Nanobody mutants against a POTRA domain-containing protein

The target is a POTRA domain-containing protein from Tenacibaculum sp. SG-28.

Target sequence: MRLFKNIGITTLLFLISSLLSAQEYNLKLSAKDNLDRQVLKSITHKNKFKTETALLLEFEKIEAILKRKGYFNYQYTTTKNRNTFTYKFTLQKKQT

Starting nanobody, numbered sequentially along the chain: QVQLVESGGGLVQAGGSLRLSCAASGFTDYPYLLGWYRQAPGKEREFVAAISDSTGRTYYADSVKGRFTISRDNAKNTVYLQMNSLKPEDTAVYYCAVFGPDEGSEDDYYEYWGQGTQVTVSS

Backbone model:
Amino acid sequence: MRLFKNIGITTLLFLISSLLSAQEYNLKLSAKDNLDRQVLKSITHKNKFKTETALLLEFEKIEAILKRKGYFNYQYTTTKNRNTFTYKFTLQKKQT
Amino acid sequence: QVQLVESGGGLVQAGGSLRLSCAASGFTDYPYLLGWYRQAPGKEREFVAAISDSTGRTYYADSVKGRFTISRDNAKNTVYLQMNSLKPEDTAVYYCAVFGPDEGSEDDYYEYWGQGTQVTVSS
Repeated sequence: MRLFKNIGITTLLFLISSLLSAQEYNLKLSAKDNLDRQVLKSITHKNKFKTETALLLEFEKIEAILKRKGYFNYQYTTTKNRNTFTYKFTLQKKQT
Repeated sequence: QVQLVESGGGLVQAGGSLRLSCAASGFTDYPYLLGWYRQAPGKEREFVAAISDSTGRTYYADSVKGRFTISRDNAKNTVYLQMNSLKPEDTAVYYCAVFGPDEGSEDDYYEYWGQGTQVTVSS
């Protein structure tokens, strides 16, 4: 502790600067219909990201999974609150 | 290997326009996003715009929607950022960037960055 006093102050300032420059982005999926929520819940995905672009890339992977499950006509709206992106889905009828 | 070369930065008066270009090469077959970030002095690097390689979908930060347009040439080798109605708060170093999944990394994606081009908007 004694040896780290000056290092601690410099490290704290660096950490404060890093916190100001490092943001966490959160991805959330939702739906009004209960069956749609269960389908979304079955998709394994990441939910925290260092950049908005990484979040967007994950969302495109989620869309690809939905299409593979037969949902080609889904709709969604996007809500952004600070760094949280919520995608609210209506999955529509599964195609065969 | 991925290579990113930016151009088109400069000095412009408020209300003016600039067009940034990013020549990009060396991509793998993985789905990826190409885009633009910017960093003003004393601030975090922030997202500006992106275009998806696989879908062509565009994404914009709220602060630039309606003013900036990202696009891509037919050969998918160059990404453009058309910046209209520029404001002094758009002053920053603009970075071209590529993002894709990284199956061997805990960070969940790979990223490559250009060296940046300065955009200065005078009032």

All structures are computed, and changes in binding reflect how a structure prediction model scores each mutant's interface, with nothing measured.

Q: The starting binder has no reliable pose, so its Tyr59 in CDR2 has no known partners. What does Tyr59Trp do?

A: The mutant is inferior by the score, and the starting binder remains the parent sequence. The model cannot place this version either, so no contacts explain the difference.

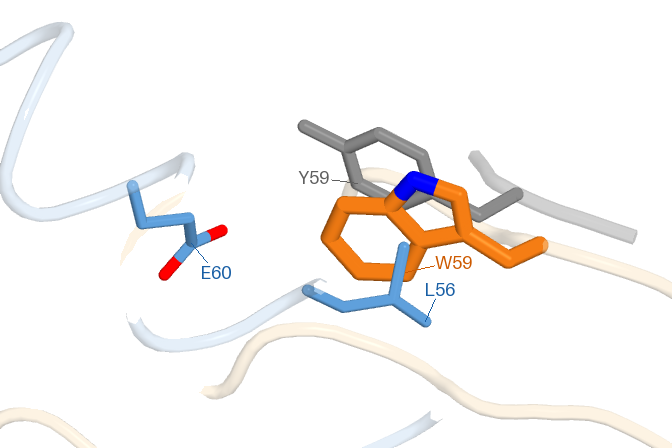
Tyr59Trp near the target's Leu56 and Glu60, with the old side chain gray, the new one orange and target residues blue. Each close-up shows one of several predicted models, with close polar atoms joined by dashes; some don't hold up in repeat predictions, and the text doesn't count them.

Q: The binder's Leu33, in CDR1, likewise has no contacts that can be assigned. How does Leu33Phe fare?

A: It comes out ahead in the prediction and becomes the parent sequence. A definite pose appears, with Phe33 resting against the target's helical residues Thr53, Leu56, Leu57 and Glu60. The broad ring probably covers this largely nonpolar patch better than leucine can.

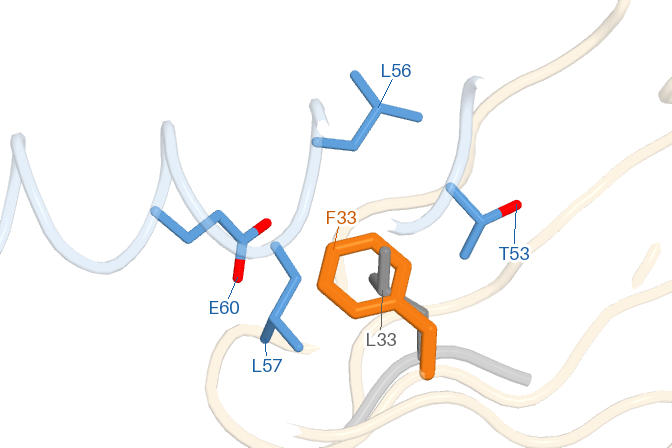
Leu33Phe with the target's Thr53, Leu56, Leu57 and Glu60.

Q: The binder's Phe33 now lies on the target's Thr53, Leu56, Leu57 and Glu60. What follows from Phe33Ser?

A: The modelled interaction gets much weaker, so Phe33 stays. The pose becomes uncertain again. Serine is small and polar and would leave the target's leucines uncovered. Taken together, the three residues tried here suggest a need for a large hydrophobic surface.

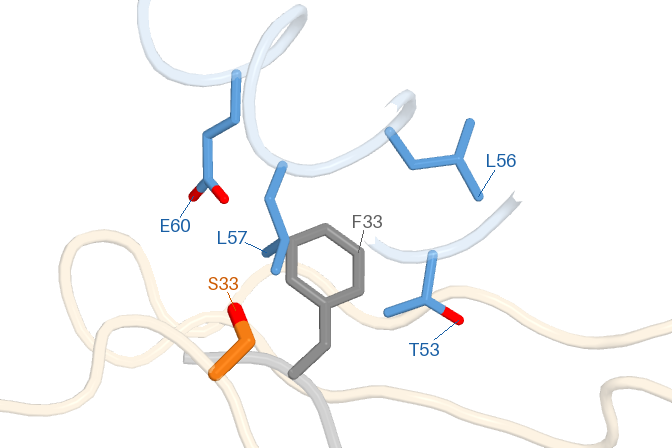
Phe33Ser with the target's Thr53, Leu56, Leu57 and Glu60.

Q: Asp108, in the binder's CDR3, forms a salt bridge with Lys50 in a target loop. What is the effect of Asp108Asn?

A: The mutant is about level by the score and is not adopted. Neutral asparagine gives up the bridge and only grazes the target's Lys46. The charge pair apparently adds little, as is common when flexible side chains meet in water.

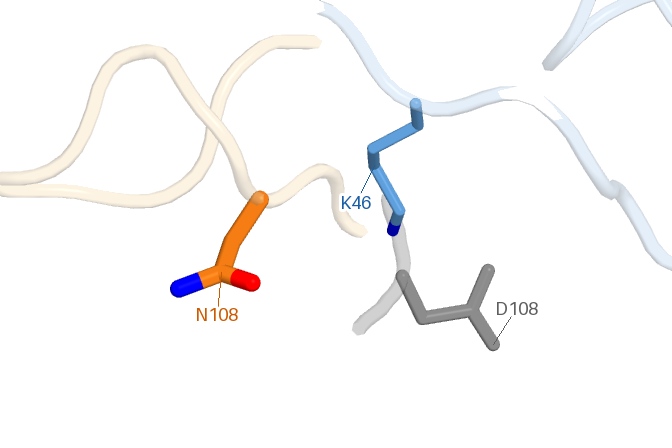
Asp108Asn near the target's Lys46, with the old binder overlaid on the new pose.

Q: Thr58, in the binder's CDR2, has no lasting contact with the target. How does Thr58Pro compare?

A: It outperforms the parent sequence in silico and is carried forward. Pro58 also stays clear of the target, and the binder's Lys65 comes near the target's Lys80, a pairing of like charges. These contacts do not explain the gain. Proline restricts the backbone and might steady its neighbors, but that is conjecture.

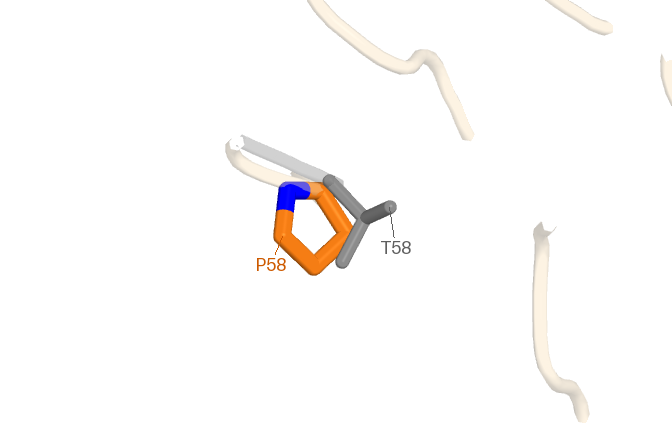
Thr58Pro, with no target residue near enough to be drawn.

Q: The binder's Tyr109, in CDR3, lies against the target's Lys46, Phe49, Ala54 and Leu57 and hydrogen-bonds to its Glu58. What happens with Tyr109Phe?

A: This mutant comes out behind in the prediction, and tyrosine is retained. Phe109 keeps Ala54 and Leu57 but loses the other partners, while the binder's Glu44 meets the target's Gln23. The tyrosine hydroxyl probably helps position the ring in this pose through its bond to Glu58.

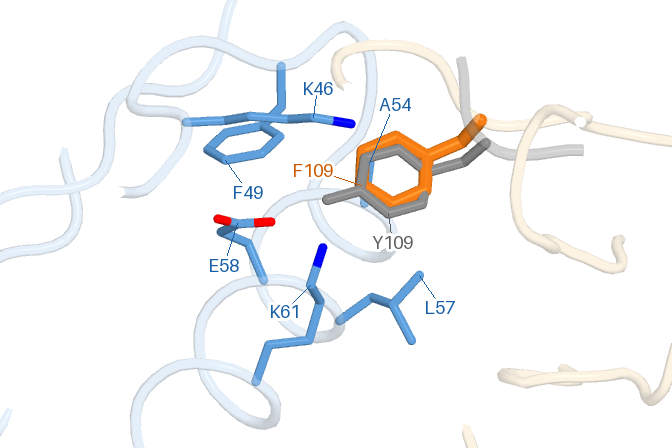
Tyr109Phe among the target's Lys46, Phe49, Ala54, Leu57, Glu58 and Lys61.

Q: Phe99, in the binder's CDR3, sits against the target's Thr51 and Thr53. What does Phe99Leu bring?

A: The modelled interaction gets much stronger, and Leu99 joins Phe33 and Pro58 in the parent sequence. The leucine nestles against the target's Thr53, Ala54 and Leu57. In the binder's framework, Tyr37 gains a hydrogen bond to the backbone of the target's Glu52, and Phe47 reaches its Thr53. The binder's Glu111 also bonds to the target's Thr51, while Tyr109 lets go of the target's Lys46, Phe49 and Leu57. A smaller, branched side chain seems to let the helical surface seat more snugly.

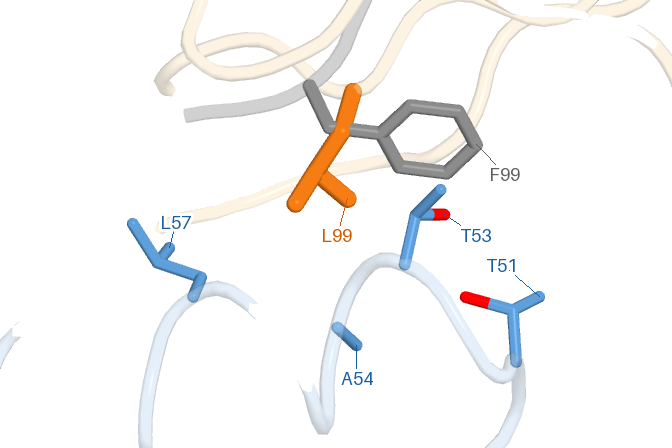
Phe99Leu with the target's Thr51, Thr53, Ala54 and Leu57.

Q: The binder's Thr55, in CDR2, both touches and hydrogen-bonds to the target's Glu60. Where does Thr55Asn land?

A: The prediction is essentially unchanged, and the parent sequence keeps threonine. Asn55 preserves the hydrogen bond without the close packing. Either small polar side chain can donate to a carboxylate, which may be all this position needs.

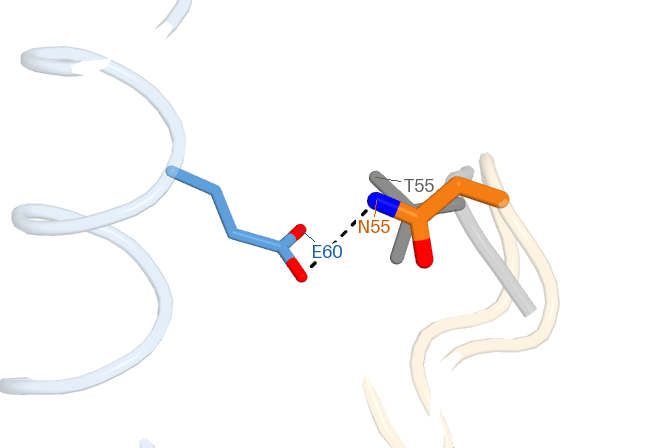
Thr55Asn beside the target's Glu60.

Q: The binder's Tyr59 now leans on the target's Leu56 and Glu60, with a hydrogen bond to the latter. What comes of Tyr59Asp?

A: The mutant is far inferior by the score and is set aside. No dependable pose survives. Aspartate lacks the ring that covers Leu56 and would put a negative charge beside Glu60, so lost packing and repulsion may both contribute.

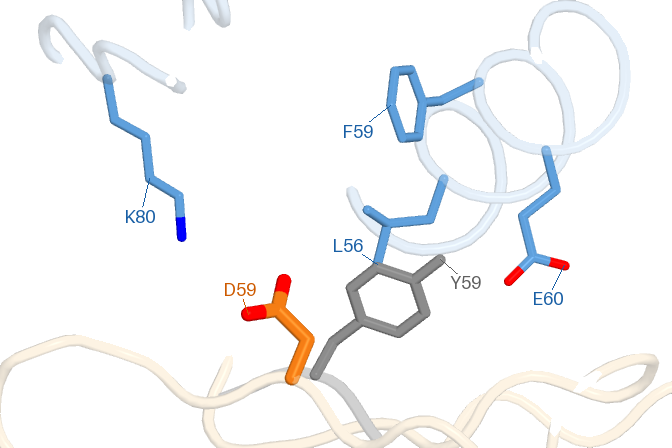
Tyr59Asp overlaid on the earlier pose, near the target's Leu56, Phe59, Glu60 and Lys80.

Q: In the current parent sequence, Tyr109 rests only on the target's Ala54. How does Tyr109Lys perform?

A: It underperforms badly in silico, so Tyr109 remains. The model no longer settles on a pose, a larger effect than the tyrosine's modest contact explains. A flexible, charged chain may suit the nonpolar Ala54 poorly, or the tyrosine may help support CDR3. With phenylalanine also falling short earlier, both ring and hydroxyl may matter.

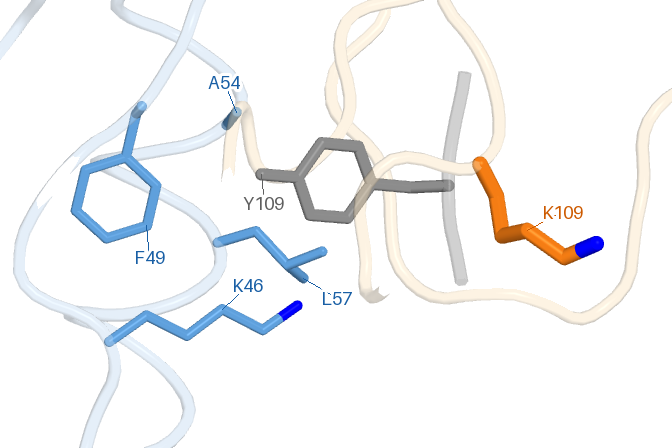
Tyr109Lys overlaid on the earlier pose, near the target's Lys46, Phe49, Ala54 and Leu57.

Q: Arg57, in the binder's CDR2, makes a salt bridge with the target's helical Glu63. What is the result of Arg57Pro?

A: The prediction puts it far behind, and arginine stays. The binder's placement becomes unreliable. Proline removes the positive charge and constrains the backbone right next to Pro58. Either could be responsible, and this mutant cannot separate them.

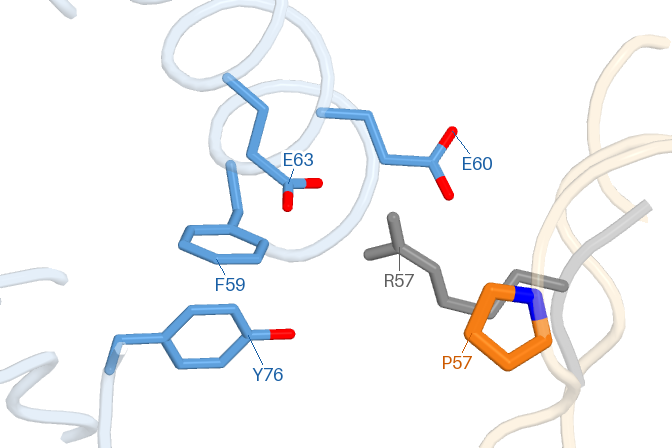
Arg57Pro overlaid on the earlier pose, near the target's Phe59, Glu60, Glu63 and Tyr76.

Q: Ala50, in the binder's CDR2, just brushes the target's Thr53. What does Ala50Met change?

A: The modelled interaction weakens sharply, and the mutation is dropped. Met50 does press on Thr53, and the binder's Ser54 and Pro101 pick up the target's Glu60 and Leu57, respectively. However, the binder's Tyr32 loses Leu57, and its Tyr37 loses both its packing on Thr53 and its bond to the target's Glu52 backbone. The longer side chain probably acts as a wedge, displacing more useful contacts than it creates.

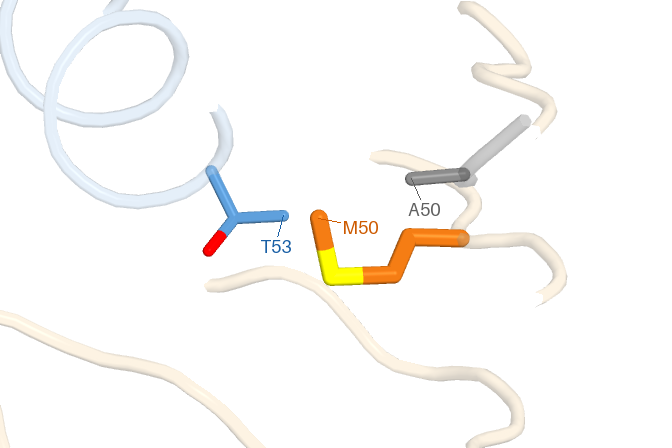
Ala50Met beside the target's Thr53.

Q: The binder's Tyr59 still covers the target's Leu56 and Glu60 and hydrogen-bonds to Glu60. How does Tyr59Arg turn out?

A: By the score it is inferior, leaving the parent sequence as it is. Arg59 touches Leu56 and forms a salt bridge with Glu60, but neither it nor the binder's Thr55 lies snugly on that glutamate any longer. The binder's Tyr109 regains the target's Leu57. Arginine costs less than aspartate, as the charges would suggest, yet tyrosine's flat ring and hydroxyl seem to fit best. Tryptophan's loss in the starting binder hints that a ring alone is not enough.

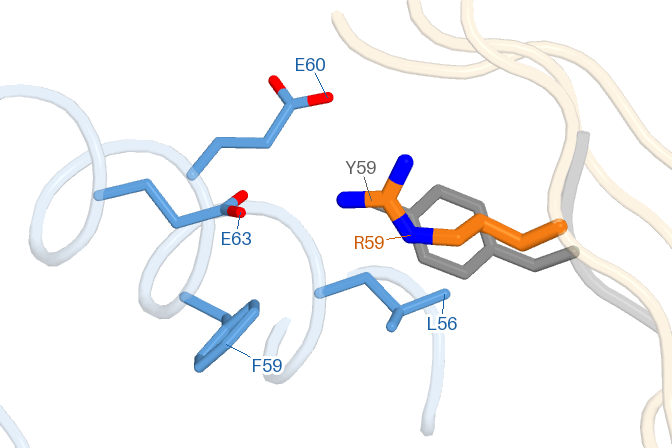
Tyr59Arg with the target's Leu56, Phe59, Glu60 and Glu63.

Q: Tyr32, in the binder's CDR1, lies against the target's Leu57. What does Tyr32Pro do?

A: The mutant greatly underperforms in silico and is not kept. Pro32 makes no persistent contact. The binder's Ser54 and Pro101 gain the target's Glu60 and Leu57, respectively, but its Tyr37 and Phe47 lift off the target's Thr53, and its Glu111 no longer lies against Thr51. Removing the ring and stiffening the loop beside Phe33 probably shifts the whole interface.

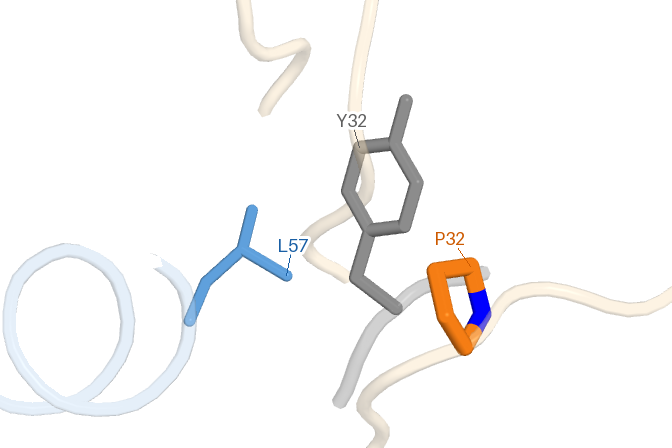
Tyr32Pro near the target's Leu57.

Q: The binder's Glu111, in CDR3, hydrogen-bonds to the target's Thr51 and Thr53 and rests on Thr51. What follows from Glu111Gly?

A: It comes out behind in the prediction, so glutamate is retained. Gly111 has no stable partner. The binder's Tyr37 and Phe47 lose their packing on Thr53, and Tyr37 also loses its bond to the target's Glu52 backbone, although Tyr109 picks up the target's Leu57. The carboxylate likely anchors the threonines and so keeps the framework close, though glycine's flexibility could also play a part.

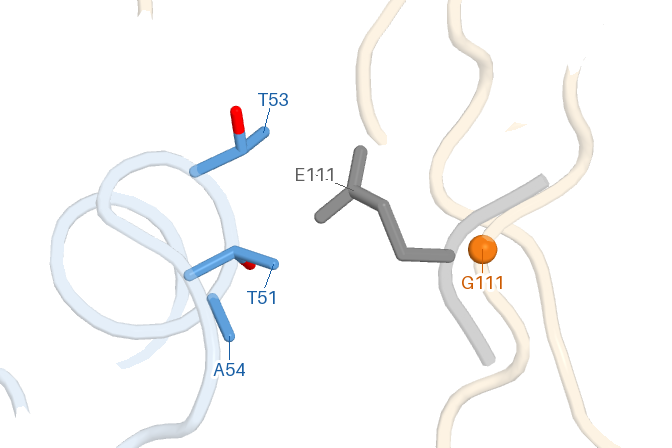
Glu111Gly with the target's Thr51, Thr53 and Ala54.

Q: The binder's Leu99 is tucked against the target's Thr53, Ala54 and Leu57. How does Leu99Glu fare?

A: The modelled interaction becomes far weaker, and leucine stays. The mutant has no trustworthy pose. Burying a carboxylate against this mostly nonpolar surface would be costly. Since phenylalanine also trails leucine, the site appears to favor a hydrophobic side chain of moderate size.

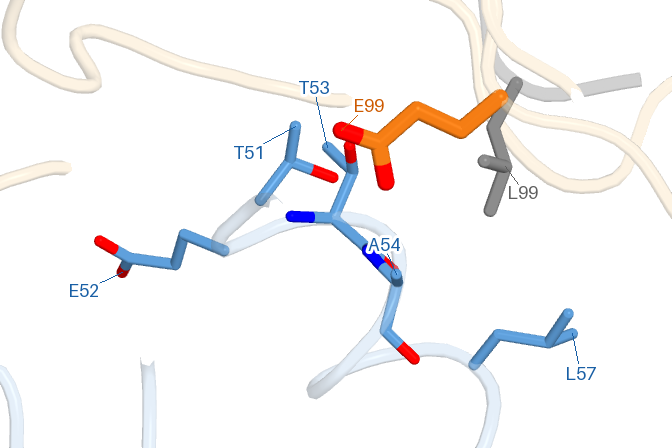
Leu99Glu overlaid on the earlier pose, near the target's Thr51, Glu52, Thr53, Ala54 and Leu57.

The best design overall carries Leu33Phe, Thr58Pro and Phe99Leu. It is far superior to the start by the score, and its interface is predicted with confidence.

Final sequence: QVQLVESGGGLVQAGGSLRLSCAASGFTDYPYFLGWYRQAPGKEREFVAAISDSTGRPYYADSVKGRFTISRDNAKNTVYLQMNSLKPEDTAVYYCAVLGPDEGSEDDYYEYWGQGTQVTVSS

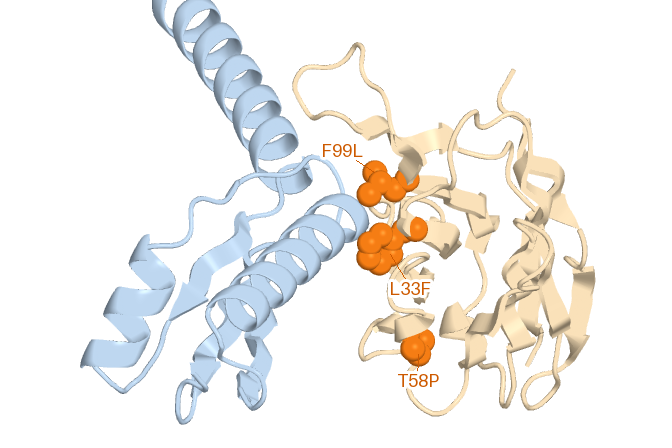
The final complex, with the target pale blue, the binder pale orange and the side chains that differ from the start as orange spheres.

The predictions favor a binder that covers the target's helical Thr53, Ala54, Leu56 and Leu57 with closely fitted hydrophobic groups. On the binder, that means a broad ring at 33, leucine at 99, tyrosines at 32 and 109, and a small residue at 50 that leaves room for the framework's Tyr37 and Phe47 to reach the target.

Around this core, they favor well-placed polar partners. The binder's Glu111 bonds to the target's Thr51 and Thr53, its Tyr37 to Thr53 and the Glu52 backbone, and the backbone at Asp107 to the target's Lys46. The target's Glu60 accepts hydrogen bonds from the binder's Ser52, Thr55 and Tyr59, while its Glu63 pairs with Arg57. Asparagine is tolerated at binder position 55, as it was at 108 in an earlier parent sequence, and proline is favored at 58 for reasons the contacts leave open.

The binder changes that the predictions disfavor are charge at 59, 99 or 109, serine at 33, extra bulk at 50 or 99, proline at 32 or 57, and removal of the Glu111 side chain.